The starting design is an antibody Fv, a heavy and a light variable domain, with no well-defined modelled position on its target, the addiction module toxin RelE from Actinopolyspora. All structures and binding effects described here are inferred by computation, not observed in experiments.

Target: MGRYFLRWGDVAEDAYKKLPGTQQRAVDKRMAQLAENPKDGSSYDPTTDRWTTTADSGSIMIVFALHDNTLRITILRLV

Starting design: VH: QVQLVQSGAEVKKPGSSVKVSCKASGGSFRRSAIGWVRQAPGQGLEWMGVIAIIYDVTDYPQRFQGRVTITADESTATAYMELRSLRSDDTAVYYCARALSDLNTPPTFAYWGQGTLVTVSS VL: DIQMTQSPSSLSASVGDRVTITCRASDMIDNDLNWYQHKPGEAPKLLIYSTSKLHTGVPSRFSGSGSGTDFTLTINNLQPEDFATYYCQQYYTNPLSFGGGTKVEIK

Residues are numbered sequentially along each chain, not by an antibody convention. Those marked heavy or light belong to the binder. Each variant is made from, and compared with, the best design so far, called the template.

## Heavy 54 and 101, light 32

Lysines go in place of heavy Ile54 (CDR-H2) and heavy Ser101 (CDR-H3), and glutamate in place of light Asp32 (CDR-L1). The variant comes out behind in the prediction. It adds positive charge and lengthens an acidic side chain, but neither design has a reliable pose, so contacts cannot explain the result.

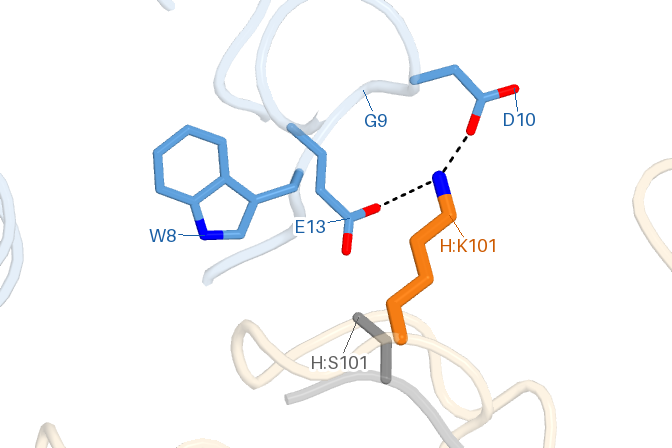
Lysine in place of heavy Ser101 near target Trp8, Asp10 and Glu13, with the old side chain gray, the new one orange and target residues blue. The close-ups each come from a single predicted structure, whose polar contacts are dashed; the text goes by what most predictions agree on, which may be fewer bonds.

## Heavy 55 and 58

With serines in place of heavy Tyr55 and Thr58, both in CDR-H2, the modelled interaction gets weaker. The loop gives up an aromatic ring and a methyl group, and its placement on the target stays uncertain.

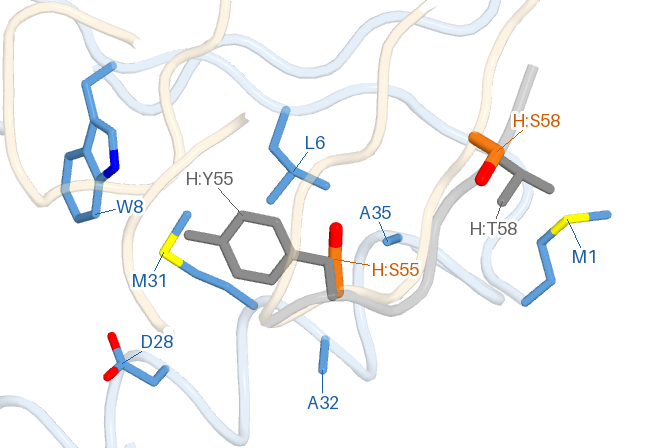
Serines in place of heavy Tyr55 and Thr58, with target Leu6, Trp8, Asp28 and Met31.

## Heavy 103 and light 92

Tryptophans in place of heavy Leu103 (CDR-H3) and light Tyr92 (CDR-L3) give a variant predicted to bind more weakly. Large rings offer more surface to bury, yet here they yield no settled pose.

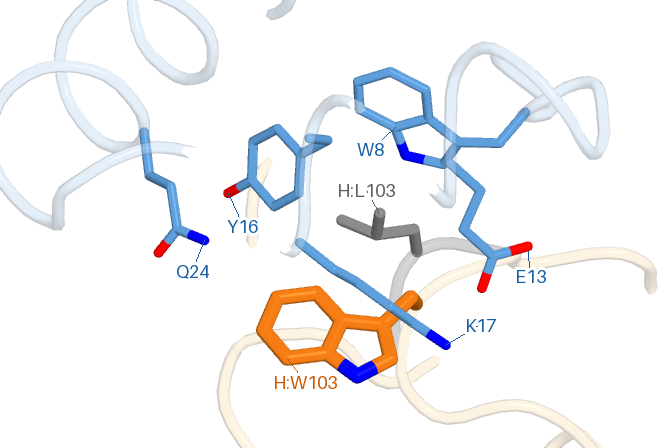
Tryptophan in place of heavy Leu103, with target Trp8, Glu13 and Tyr16.

## Heavy 50 and 55

Phenylalanine in place of heavy Val50, with isoleucine in place of heavy Tyr55, comes out behind in the prediction. CDR-H2 becomes more hydrophobic, but the Fv still finds no definite site.

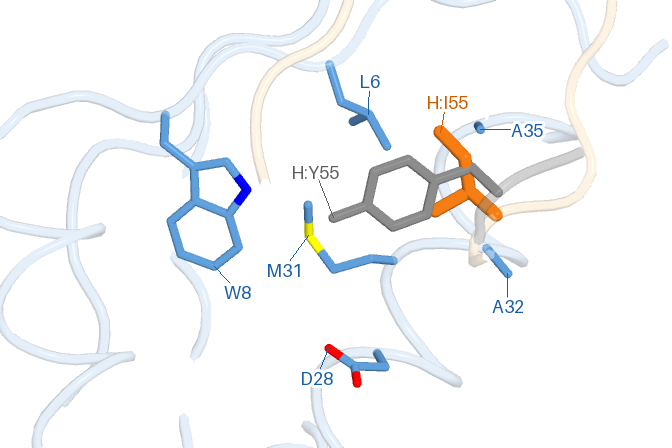
Isoleucine in place of heavy Tyr55, with target Leu6, Trp8 and Met31.

## Aromatic rings at heavy 50 and 55

Tyrosine goes in place of heavy Val50 and phenylalanine in place of heavy Tyr55. The modelled interaction gets weaker. Position 55 keeps its ring and loses its hydroxyl while position 50 grows, and there is no dependable pose in which to separate these effects.

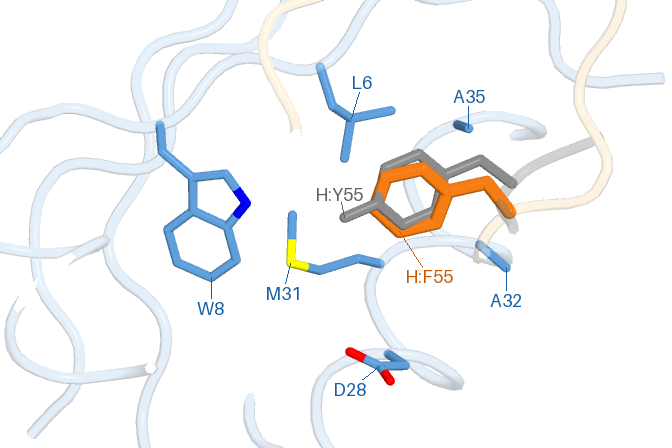
Phenylalanine in place of heavy Tyr55, with target Leu6, Trp8 and Met31.

## Heavy 54 and 106

Valine in place of heavy Ile54, with threonine in place of heavy Pro106 (CDR-H3), comes out ahead in the prediction. A defined pose now appears. Heavy Val54 rests against Asp28 on a target helix, and heavy Thr106 against Phe5 on a target strand. A shorter side chain at 54 or a freer backbone at 106 may help the loops settle, though neither is tested alone. This variant becomes the template.

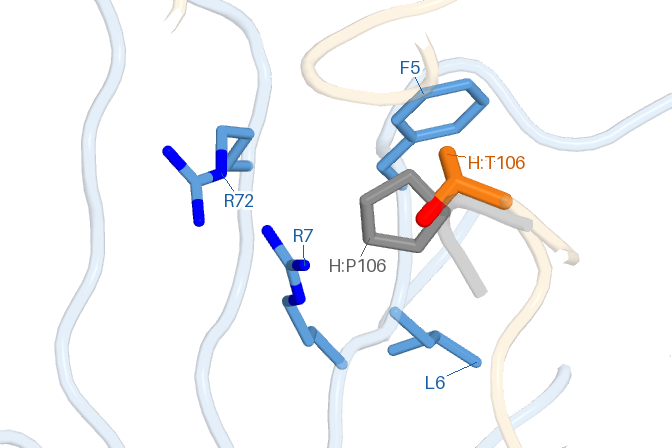
Threonine in place of heavy Pro106, with target Phe5, Leu6 and Arg7.

## Heavy 31 and 101, light 30

Glycine goes in place of heavy Arg31 (CDR-H1), and asparagines in place of heavy Ser101 and light Asp30 (CDR-L1). The variant comes out about level in the prediction. Heavy Arg31 lay against target Tyr16, while heavy Ser101 and light Asp30 only grazed target Glu13 and Arg72, respectively. None of the replacements keeps a lasting contact, and heavy Arg30 and light Thr93 also lose some packing. These contacts appear to contribute little. The template stays.

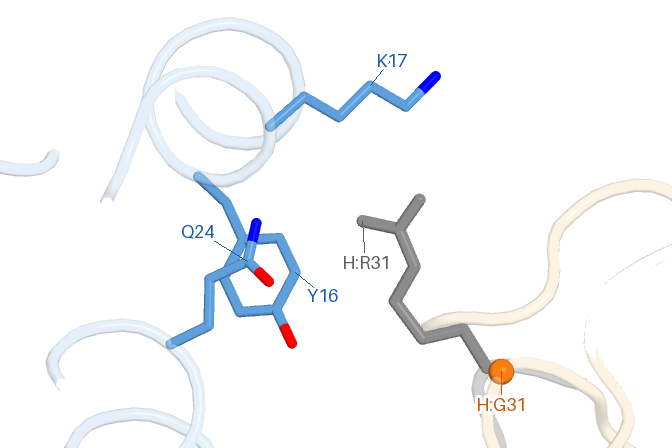
Glycine in place of heavy Arg31, with target Tyr16, Lys17 and Gln24.

## Heavy 55 and 59, light 96

With asparagine in place of heavy Tyr55, glutamate in place of heavy Asp59 (CDR-H2) and threonine in place of light Leu96 (CDR-L3), the modelled interaction gets much weaker. The defined pose disappears. In the template, heavy Tyr55 nestles among target Leu6, Asp28 and Met31 and hydrogen-bonds to Trp8, whereas the other two residues have little or no contact. Losing the tyrosine is the likeliest cause, since asparagine has neither its reach nor its broad nonpolar face.

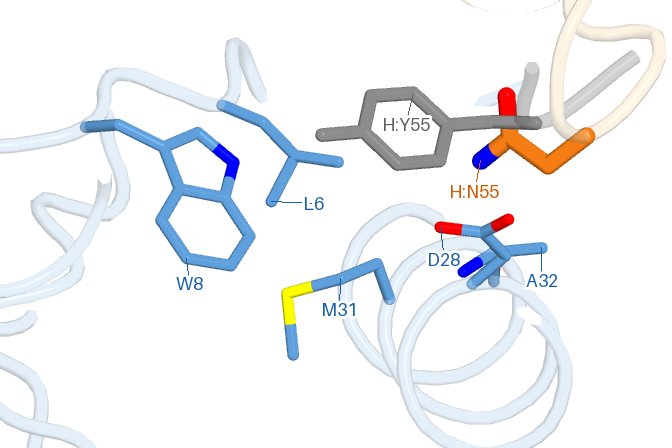
Asparagine in place of heavy Tyr55, overlaid on the template's pose, with target Leu6, Trp8, Asp28 and Met31.

## Heavy 30 and 55

Glutamine in place of heavy Arg30 (CDR-H1), with phenylalanine in place of heavy Tyr55, is predicted to bind more weakly. Again the pose becomes uncertain. Heavy Arg30 formed a salt bridge with target Asp28, despite lying against the like-charged Arg25. Neutral glutamine gives up both the attraction and the repulsion, and phenylalanine lacks the hydroxyl to bond with target Trp8. Either substitution could be responsible.

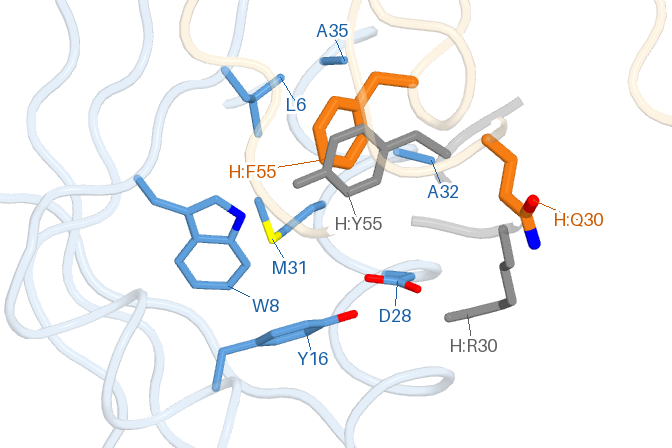
Glutamine and phenylalanine in place of heavy Arg30 and Tyr55, with target Trp8, Tyr16, Asp28 and Met31.

## Heavy 55 and 58 revisited

Glycine in place of heavy Tyr55 and tyrosine in place of heavy Thr58 leave the variant far behind in the prediction. It has no reliable pose. Glycine removes the side chain that spanned the target's strand and helix, and a ring at 58, where threonine made no regular contact, evidently does not compensate.

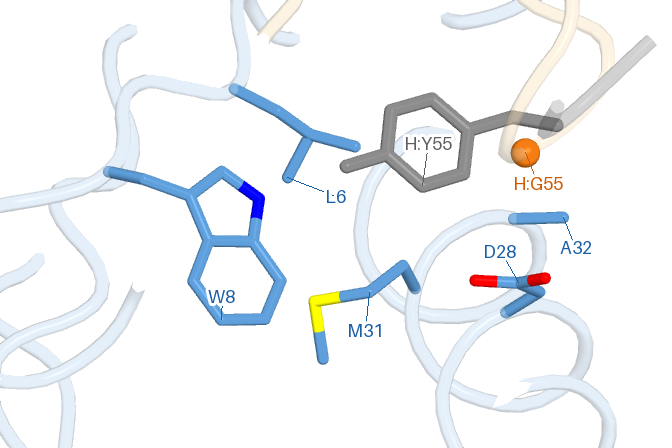
Glycine in place of heavy Tyr55, overlaid on the template's pose, with target Leu6, Trp8 and Met31.

## Heavy 31 and 104, light 32

Proline goes in place of heavy Arg31, lysine in place of heavy Asn104 (CDR-H3) and serine in place of light Asp32. This variant is predicted to bind much more weakly, and its pose is unresolved. Heavy Asn104 lay against target Arg7 and hydrogen-bonded to the backbone of Trp8, while light Asp32 formed a salt bridge with Arg7. Removing an acid and adding a base beside that arginine plausibly turns attraction into repulsion. Proline may also distort CDR-H1, where heavy Arg31 met target Tyr16.

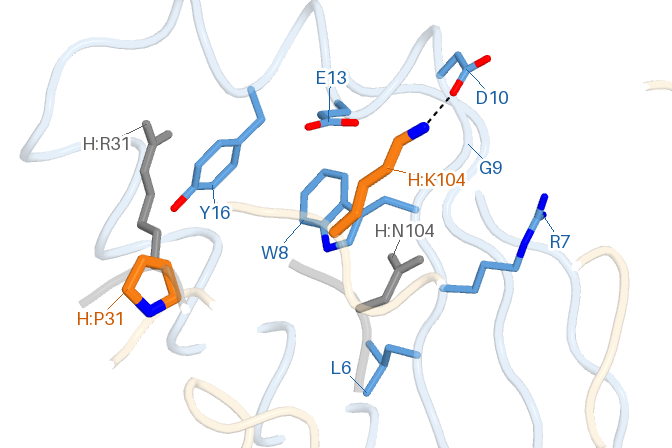
Lysine and proline in place of heavy Asn104 and Arg31, with target Arg7, Trp8 and Tyr16.

## Heavy 110 and light 91

With glycine in place of heavy Ala110 (CDR-H3) and aspartate in place of light Tyr91 (CDR-L3), the modelled interaction gets stronger. The tyrosine only brushed target Arg7, whereas the aspartate forms a salt bridge with it and adds a hydrogen bond from its own backbone. This charge pairing is the likely benefit, although heavy 110, which stays clear of the target, could act indirectly. Elsewhere, heavy Tyr55 and Val57 reach target Ala32, light Thr93 shifts its packing from target Phe5 to Thr70, and heavy Arg30 stops packing against Arg25. Both substitutions enter the template.

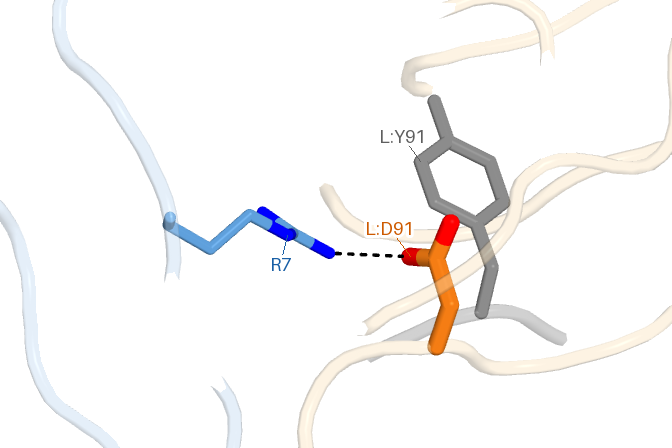
Aspartate in place of light Tyr91, with target Arg7.

## Heavy 101 and 103, light 92

Threonine goes in place of heavy Ser101, tyrosine in place of heavy Leu103 and aspartate in place of light Tyr92. The variant comes out behind in the prediction. Position 101 still only skims target Glu13. Heavy Leu103 fitted against target Trp8, Glu13 and Tyr16, and tyrosine loses the Glu13 contact. Light Asp92 gains a salt bridge with target Arg72 but surrenders the ring's packing against Thr70 and Arg72. Light Thr93 also loses a hydrogen bond, and light Leu96 leaves target Phe5. The new charge pair apparently cannot offset these losses.

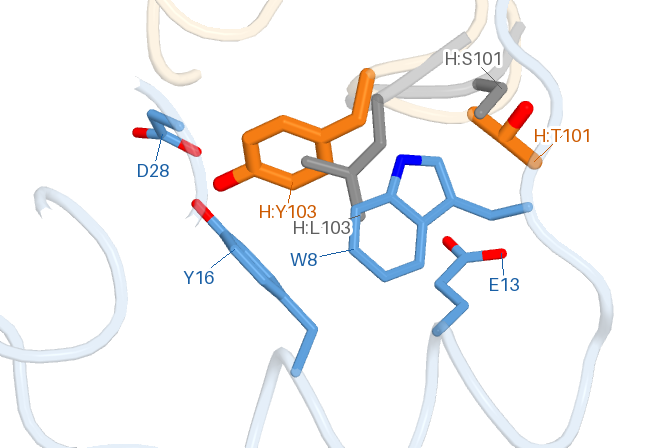
Tyrosine and threonine in place of heavy Leu103 and Ser101, with target Trp8, Glu13 and Tyr16.

## Heavy 31, 55 and 57

Lysine in place of heavy Arg31, tryptophan in place of heavy Tyr55 and tyrosine in place of heavy Val57 (CDR-H2) weaken the modelled interaction. Lysine keeps the packing against target Tyr16 and the hydrogen bond to Gln24, but not the bond to Tyr16. Tryptophan still meets target Leu6 and Met31, yet loses Asp28, Ala32 and the hydrogen bond to Trp8. Heavy Tyr57 leaves target Ala32 and Ala35 and scarcely reaches Phe5. Heavy Ser101 gains a bond to target Glu13, while heavy Thr105 and light Thr93 lose contacts. The larger rings seem to fit the helix less well.

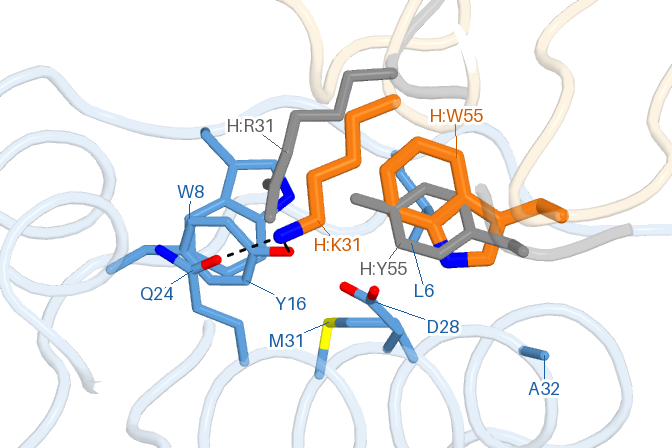
Tryptophan and lysine in place of heavy Tyr55 and Arg31, with target Leu6, Trp8, Tyr16, Gln24 and Met31.

## Light 30, 92 and 94

Glutamate goes in place of light Asp30, asparagine in place of light Tyr92 and proline in place of light Asn94 (CDR-L3). The variant is predicted to bind much more tightly. Light Asn92 trades the ring's packing for hydrogen bonds to target Arg72 from both backbone and side chain. Light Pro94 lies against target Phe5, as asparagine did, and light Glu30 gives up a marginal contact with Arg72. Light Thr93 returns from target Thr70 to Phe5, and heavy Val57 leaves Ala32. Proline may stiffen the loop in a useful shape while offering Phe5 a nonpolar ring, though no substitution is isolated. All three are carried forward.

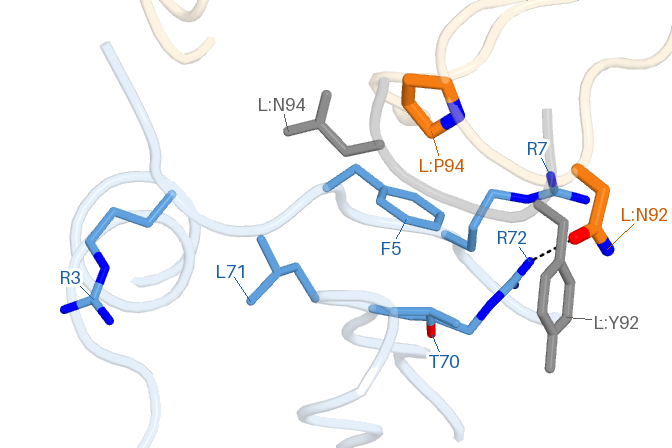
Asparagine and proline in place of light Tyr92 and Asn94, with target Phe5, Thr70 and Arg72.

## Heavy 102 and 106, light 92

Prolines go in place of heavy Asp102 (CDR-H3) and Thr106, and tyrosine in place of light Asn92. The variant comes out ahead in the prediction and becomes the template. Heavy 102 makes no lasting contact before or after, so any effect is probably on loop shape or charge. Heavy Pro106 keeps the packing against target Phe5 and bonds to Arg7 through its backbone, as heavy Thr105 now does too. Light Tyr92 keeps the backbone bond to target Arg72 and exchanges the side-chain bond for packing. Heavy Tyr55, heavy Thr105 and light Thr93 each shed some packing. Because heavy 106 and light 92 are back to their starting residues, neither earlier substitution at these sites appears essential.

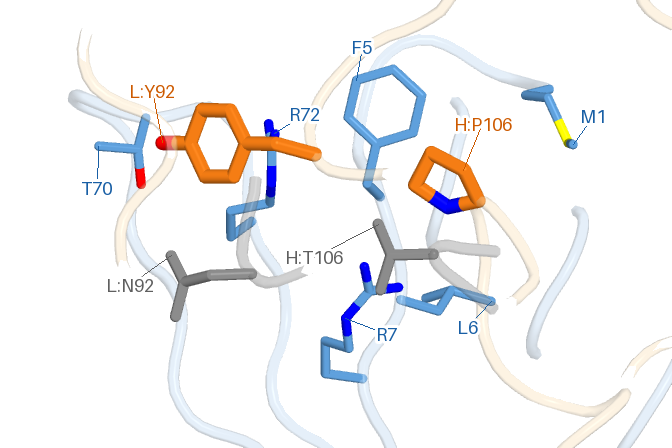
Proline in place of heavy Thr106 and tyrosine in place of light Asn92, with target Phe5, Arg7 and Arg72.

## What the target asks of a binder

That last variant is the best overall, with a well-defined modelled interface, and is predicted to bind much more tightly than the starting design. It differs from the start by heavy Val54, Pro102 and Gly110 and light Glu30, Asp91 and Pro94.

Final design: VH: QVQLVQSGAEVKKPGSSVKVSCKASGGSFRRSAIGWVRQAPGQGLEWMGVIAIVYDVTDYPQRFQGRVTITADESTATAYMELRSLRSDDTAVYYCARALSPLNTPPTFGYWGQGTLVTVSS VL: DIQMTQSPSSLSASVGDRVTITCRASDMIENDLNWYQHKPGEAPKLLIYSTSKLHTGVPSRFSGSGSGTDFTLTINNLQPEDFATYYCQQDYTPPLSFGGGTKVEIK

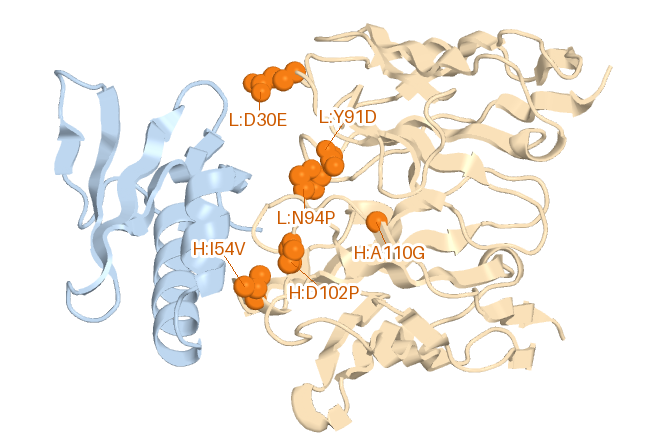
The whole final complex, with the target pale blue, the binder pale orange and side chains that differ from the start as orange spheres.

The predictions favor a binder built around the target strand from Phe5 to Trp8. Heavy Leu103, Asn104 and Thr105 hydrogen-bond along it, with the leucine also fitting against Trp8, Glu13 and Tyr16. Target Arg7 suits acidic partners, the aspartates at light 32 and 91. Phe5 suits compact nonpolar rings, the prolines at heavy 106 and light 94. Arg72 accepts a backbone hydrogen bond from light 92, as either tyrosine or asparagine.

On the helical side, the predictions favor tyrosine at heavy 55, whose ring meets target Leu6, Asp28 and Met31 while it hydrogen-bonds to Trp8. Heavy Val54 and a positive side chain at heavy 30 complete the contact with Asp28.

They disfavor replacing heavy Tyr55, removing acid or adding positive charge near target Arg7, and putting bulky aromatics at heavy 50, 57 or 103. Since every variant combines substitutions, these preferences are inferred from patterns across the variants.